The target is a DUF3499 domain-containing protein.

Target sequence: MQTARLCSRQTCQREATVTLHYSYADSTALIDALSEFREPHAYDLCDEHAARLTAPKGWQVVYKVPVQDTTES

Starting minibinder: SLKLKREIFNQFKEMIEENNADISDETLEKLVDRAIRLAKTVGEATIAVMYIVNELIDGDVTEEEGIEKIERMLKAGKFYDPYGPIEDYLN

Predicted complex (target, then binder):
């Protein structure tokens, strides 16, 4: 039996593959590899929701790891 | 501060309008207010609101459910998903 960390989106049952963080310096939402431990200001996401993430005006989303690369093809 | 609250509100209002989302000003005001009350930095408040607004835009949660999420974070004193069984992160 394996207990995987799941995407934090309410209706999502996919495994989380990345963690969403913020960067103090740059008004940046940072998407990076799944963190080893859960953090109080970070959110685990699957590739789909990470790729769809939209930021408010004045902020940017930066991907440190590729998303949408989970295809076997 | 009221100035910070207004700035964050306006940034998200523009985002919501660009996405043609049906999110009321009342709901957005509550999300921002609660996030600012919990946050130690602008970044923490913004990322939490951004997370919830993305769920609202995608139609995955109702406005009531979004407000419940931020209120549960405020009650727990933490900005992560309150549905997680683990509340203790190492610091």
């Amino acid at each position: 039996m394996q207990t995987a960390r799941l995407c934090s989106r309410q209706t999502c049952q996919r495994e989380a593959t990345v963690t969403l963080h913020y960067s103090y310096a740059d008004s940046t939402a940072l998407i990076d590899a799944l963190s080893e431990f859960r953090e109080p200001h970070a959110y685990d996401l699957c590739d789909e929701h990470a790729a769809r993430l939209t930021a408010p005006k004045g902020w940017q989303v930066v991907y440190k790891v590729p998303v949408q690369d989970t295809t076997e093809s | 501060s009221l100035k910070l609250k207004r700035e964050i509100f306006n940034q998200f209002k523009e985002m919501i309008e660009e996405n043609n989302a049906d999110i009321s000003d009342e709901t957005l005001e509550k999300l921002v207010d609660r996030a600012i009350r919990l946050a130690k930095t602008v970044g923490e408040a913004t990322i939490a609101v951004m997370y919830i607004v993305n769920e609202l835009i995608d139609g995955d949660v109702t406005e009531e459910e979004g407000i419940e999420k931020i209120e549960r974070m405020l009650k727990a004193g933490k900005f992560y998903d309150p549905y997680g069984p683990i509340e203790d992160y190492l610091n």

All structures and binding changes here are computed predictions for each variant, not measurements.

The first mutant is Q11A, in the binder's first helix, where Q11 rests against the target's K57 and hydrogen-bonds to its backbone. The predicted effect is neutral. Alanine still touches K57 without that bond, which suggests the bond contributes little. The starting design remains the reference, the best so far against which each mutant is compared.

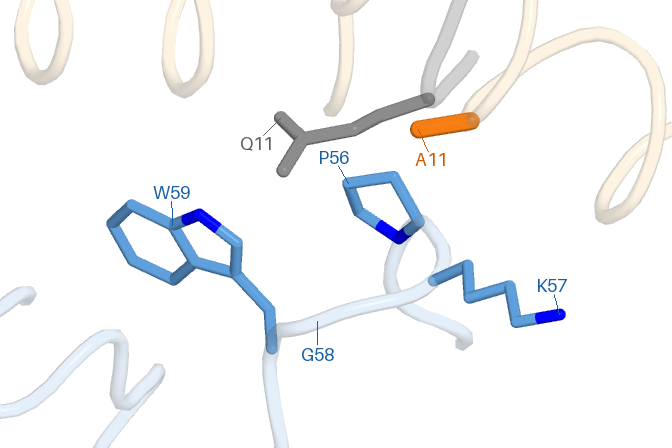
Q11A near the target's P56 and K57, with the old side chain gray, the new one orange and target residues blue. In every panel, a dashed line is a polar contact in that particular model; the text follows the consensus of the predictions, so the two can differ.

Q11M replaces the same K57-contacting glutamine with methionine. This mutant ranks better and becomes the reference. M11 lies against the target's P56 instead, and a flexible, nonpolar side chain probably suits the proline ring better than an amide does.

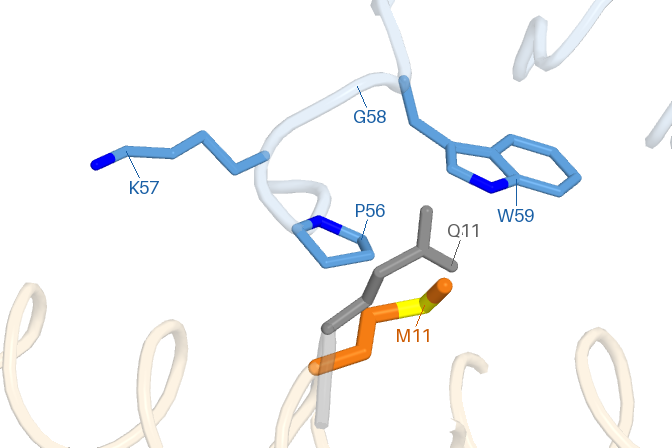
Q11M beside the target's P56, K57 and W59.

E64K reverses a charge in the binder's fourth helix, at a position with no consistent target contact. The ranking hardly moves, and the reference stays. Lysine also remains clear of the target, so the charge here seems unimportant.

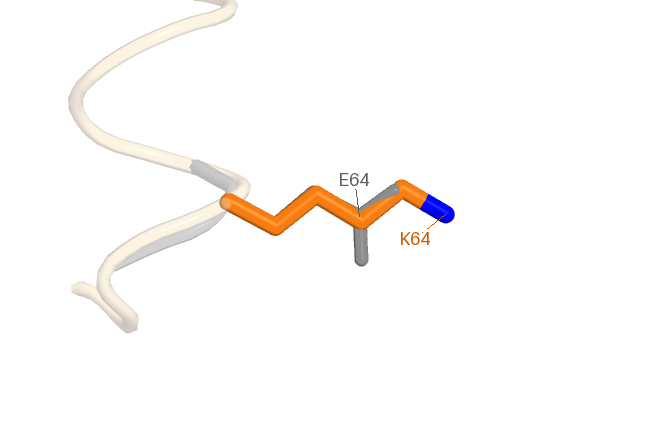
E64K, with no target residue close enough to draw.

M73D changes another fourth-helix residue that lacks a lasting contact with the target. It is predicted to strengthen binding and is carried forward. D73 makes no steady contact either, but the binder's Y51 now reaches the target's L20, and the backbone of binder K78 bonds to target Y43. Other hydrogen bonds disappear, and any benefit is probably indirect.

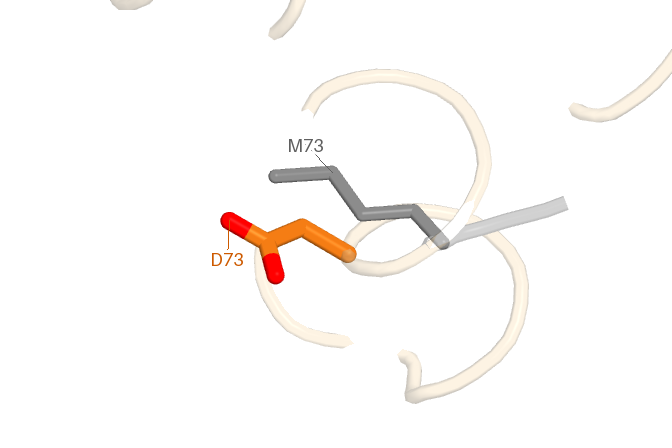
M73D, with no target residue within drawing range.

F12Y+D81I alters a first-helix ring that leans on the target's P56 and a loop aspartate that hydrogen-bonds to the backbone of target Y24. The pair ranks worse and is dropped. Y12 still meets P56, while I81 loses the bond and only grazes Y22 and Y24. This mutant alone cannot say which swap is responsible.

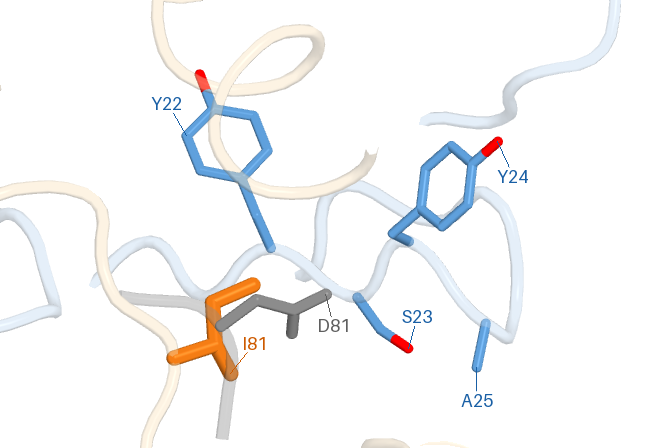
D81I near the target's Y22 and Y24.

N54H sits in the binder's third helix, where N54 touches the target's L53 and T54 and bonds to the T54 backbone. The predicted effect is negative, so asparagine stays. Histidine keeps those contacts and adds a hydrogen bond to target Y22, but binder T46, Y51 and D60 each lose a partner. The bulkier ring may unsettle the surrounding fit.

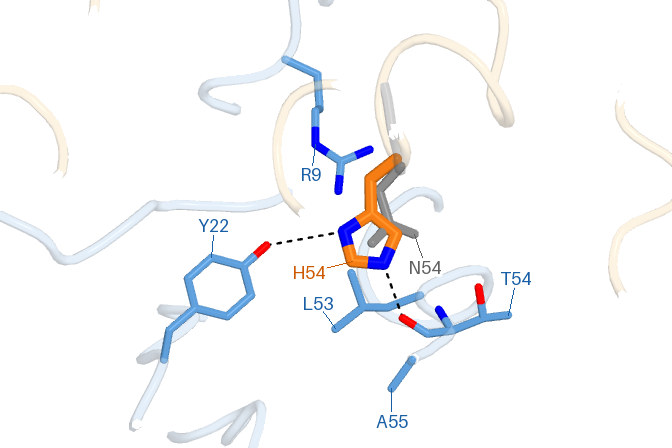
N54H among the target's Y22, L53 and T54.

D60N+F79L changes two binder loop residues. D60 forms a salt bridge with the target's R9 and a hydrogen bond with H49, and F79 lies against Y43. The result is a predicted loss, and neither swap is kept. N60 touches only Q10, L79 retains Y43 and adds a backbone bond to H41, and the binder settles differently. Removing the charge opposite R9 is a plausible cause, though the swaps are not separated.

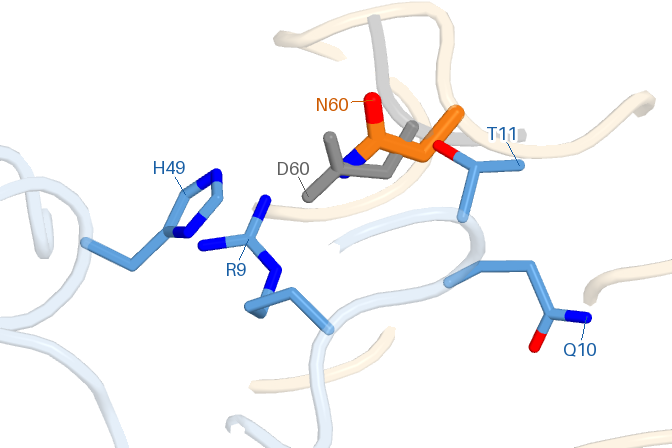
D60N near the target's R9, Q10 and H49.

D81I, now by itself, replaces the aspartate that bonds to the target's Y24 backbone. It ranks level with the reference, which stands. Isoleucine merely brushes Y24, so that bond appears dispensable. The earlier loss with F12Y+D81I therefore points to the hydroxyl added near P56, or to the combination.

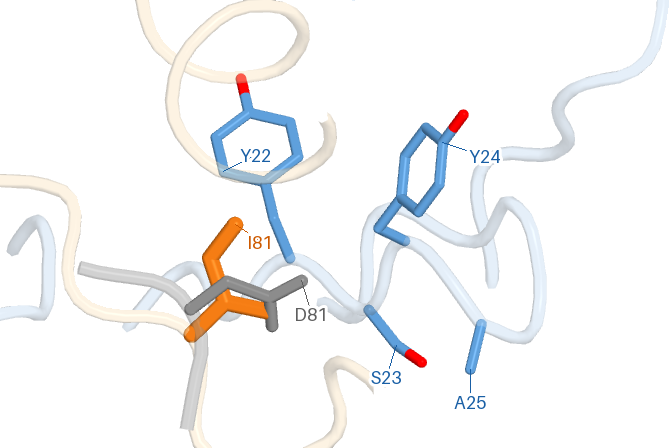
D81I alongside the target's Y22, S23 and Y24.

F12Y+M50L+Y51F changes three residues on a largely nonpolar patch of the target. F12 touches P56, M50 spans Y22, P56 and W59, and Y51 meets L20, Y22 and Y43. The mutant ranks far worse and is discarded. Y12 holds on to P56, but L50 no longer reaches W59 and F51 keeps only Y43. Thinner packing probably matters, although F12Y is already suspect and no swap can be singled out.

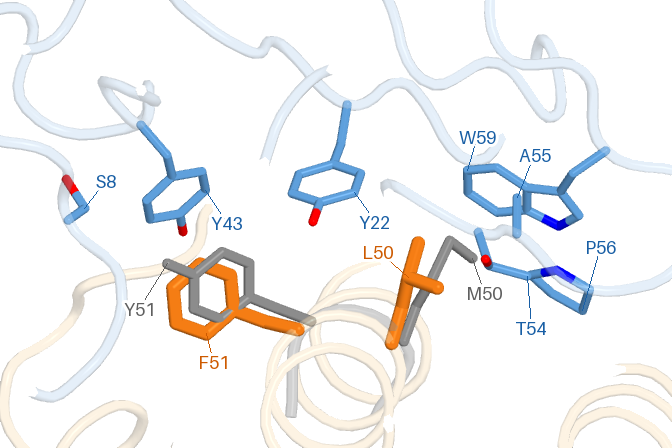
Y51F and M50L with the target's Y22, Y43, P56 and W59.

G77A adds a methyl group to a binder loop glycine that just skims the target's H41. A large predicted loss follows, and glycine is retained. Alanine presses against H41 and the binder shifts, with M50 leaving target Y22 and W59 for A29 and L53. There may be no room for a side chain, or the loop may need a backbone shape that glycine adopts most easily.

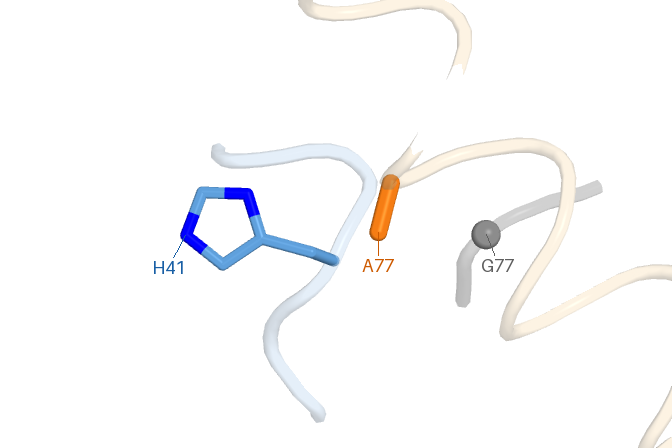
G77A next to the target's H41.

V42L enlarges a third-helix residue that touches the target's Y24. Predicted binding is essentially unchanged, so the reference keeps valine. Leucine makes the same contact, suggesting that either aliphatic side chain suits this ring.

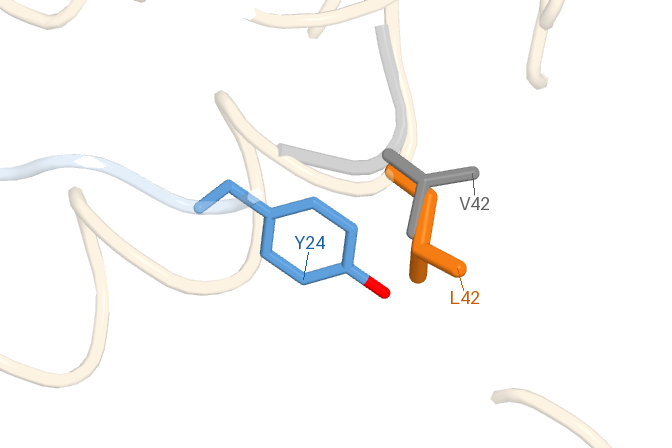
V42L beside the target's Y24.

In E55Y+K78G+F79I, the original E55 lies along the target's R9 and bonds to the Q10 backbone. Binder K78 bonds to A42 and Y43, and both it and F79 rest on the Y43 side chain. This combination is predicted to weaken binding greatly and is rejected. Y55 reaches S8, R9 and Y43, but G78 and I79 let go of Y43 and only graze the area around H41. Both the loosened loop and the missing acid near R9 could contribute.

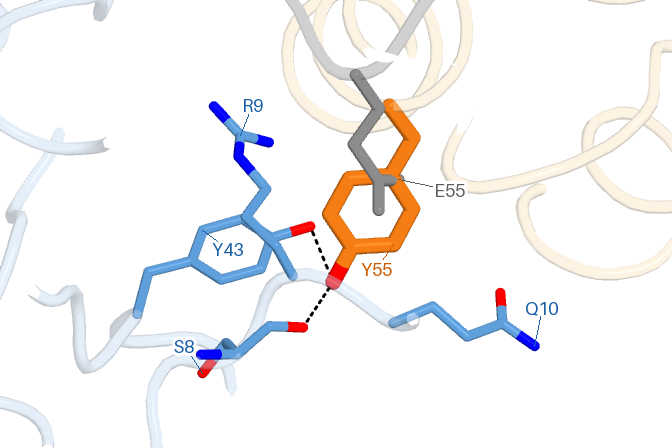
E55Y among the target's S8, R9, Q10 and Y43.

T46R puts a long, charged side chain where the third helix's threonine meets the target's Y24 and W59. It ranks worse and is set aside. Arginine retains only Y24, and binder V42 loses its own contact with that ring, perhaps through crowding. Losing W59 is an insufficient explanation, since that also happens with the neutral D81I.

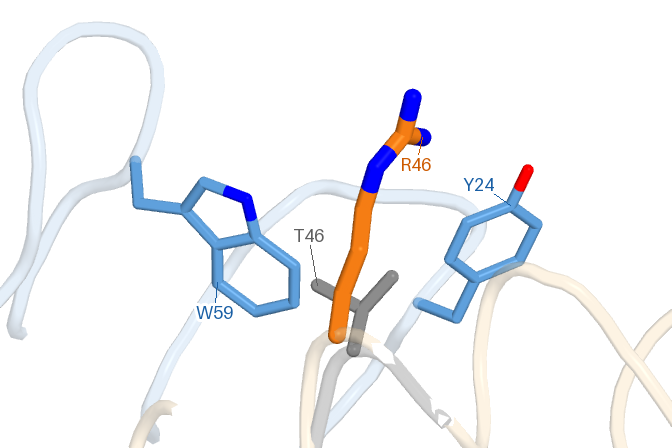
T46R with the target's Y24 and W59.

K78M replaces the loop lysine that bonds to the target's A42 and Y43 and leans on the Y43 ring. No clear predicted change results, and the reference is unaltered. Methionine gives up the bonds but still covers Y43, while binder Y51 and D73 form new hydrogen bonds. A long side chain may matter more here than a positive charge.

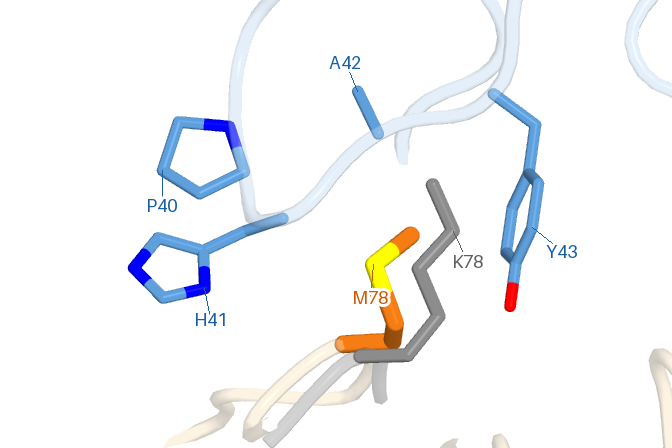
K78M near the target's H41, A42 and Y43.

M15F+E55D changes a first-helix methionine lying across the target's T54, A55 and P56, and shortens the glutamate that contacts R9 and Q10. The predicted effect is strongly negative, so both are left behind. F15 keeps the same partners, and D55 forms a salt bridge with R9 but loses the Q10 backbone bond. Binder N54 and D60 also lose some packing. The rigid ring, the shorter acid or both may disturb the fit.

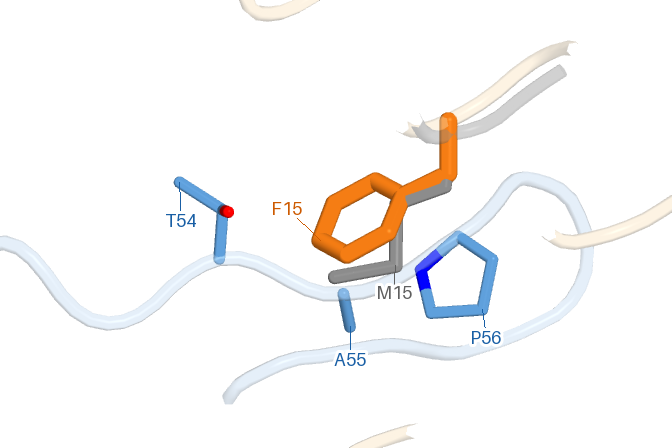
M15F against the target's T54, A55 and P56.

L2N+V53S makes two nonpolar residues polar, in the binder's first and third helices, and neither original residue consistently touches the target. The mutant ranks better and takes over as the reference. The new side chains also stay off the target, while binder D81 and Y83 gain packing against its Y24. The contacts do not explain how the swaps produce this gain.

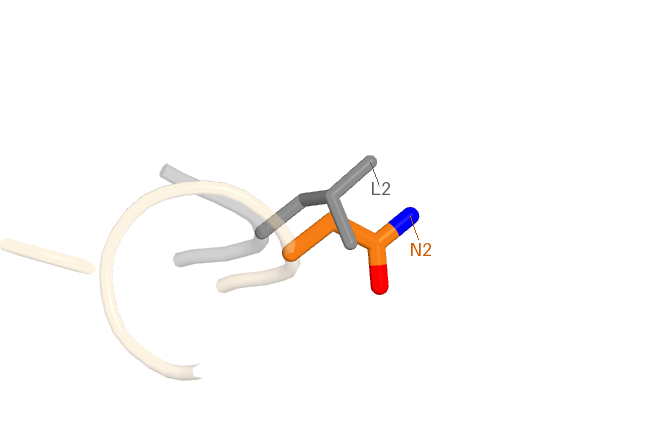
L2N, with no target residue near enough to show.

Y51W+Y80G+P82D enlarges the third-helix tyrosine that touches the target's L20 and Y43 and alters two loop residues. Of these, Y80 rests on H41 and P82 has no regular partner. The outcome is a predicted gain, and all three swaps are kept. W51 spreads across S8, R9, L20, Y43 and L45, while G80 only skims H41 and Y43 and D82 stays away. The broad indole plausibly fills this site better, but it is not tested apart from the loop swaps.

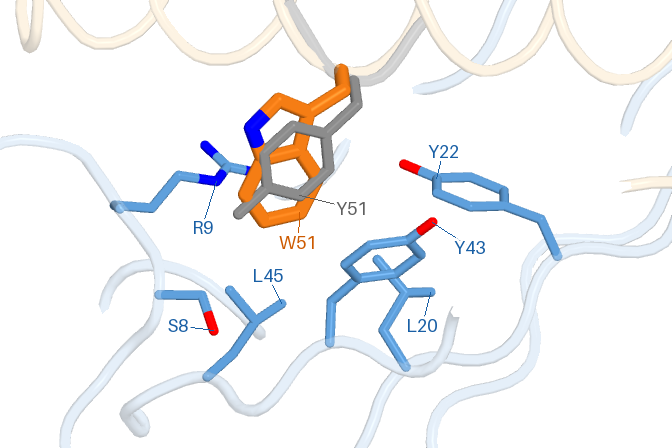
Y51W among the target's S8, R9, L20, Y43 and L45.

This last mutant is the best design overall, carrying L2N+Q11M+M15-preserving first-helix changes reduced to two swaps, L2N and Q11M, together with Y51W, V53S, M73D, Y80G and P82D. It ranks far better than the start, and its interface is predicted with confidence.

Final sequence: SNKLKREIFNMFKEMIEENNADISDETLEKLVDRAIRLAKTVGEATIAVMWISNELIDGDVTEEEGIEKIERDLKAGKFGDDYGPIEDYLN

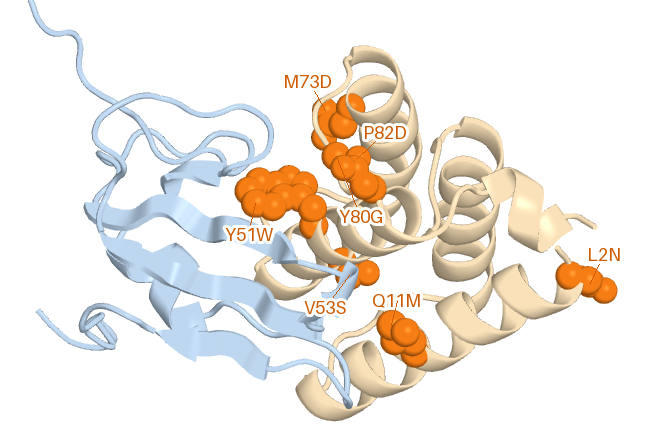
The final complex, with the target pale blue, the binder pale orange and side chains that differ from the start as orange spheres.

The predictions favor nonpolar cover for the target's P56, supplied by binder M11, F12, M15 and M50, with M50 also reaching Y22 and W59. They favor a large aromatic at binder position 51, facing L20, Y43 and L45, with tryptophan present in the best design. The target's R9 and R52 are met by acids: binder D58 pairs with both, D60 pairs with R9, and E55 lies along R9 while bonding to the Q10 backbone.

Compact residues are favored elsewhere on the binder: asparagine at 54 for the target's T54 backbone, threonine at 46 beside Y24, and glycine at 77 next to H41. Target Y43 is covered by a long side chain at binder position 78 and phenylalanine at 79. Binder positions 42, 64 and 81 tolerate the swaps tried, and polar swaps away from the interface can improve the ranking.

The predictions argue against alanine at 77, histidine at 54 and arginine at 46. With less certainty, because these swaps come in groups, they also discourage tyrosine at 12, phenylalanine at 15, trimming positions 50, 51, 78 and 79, and altering the acids that face R9.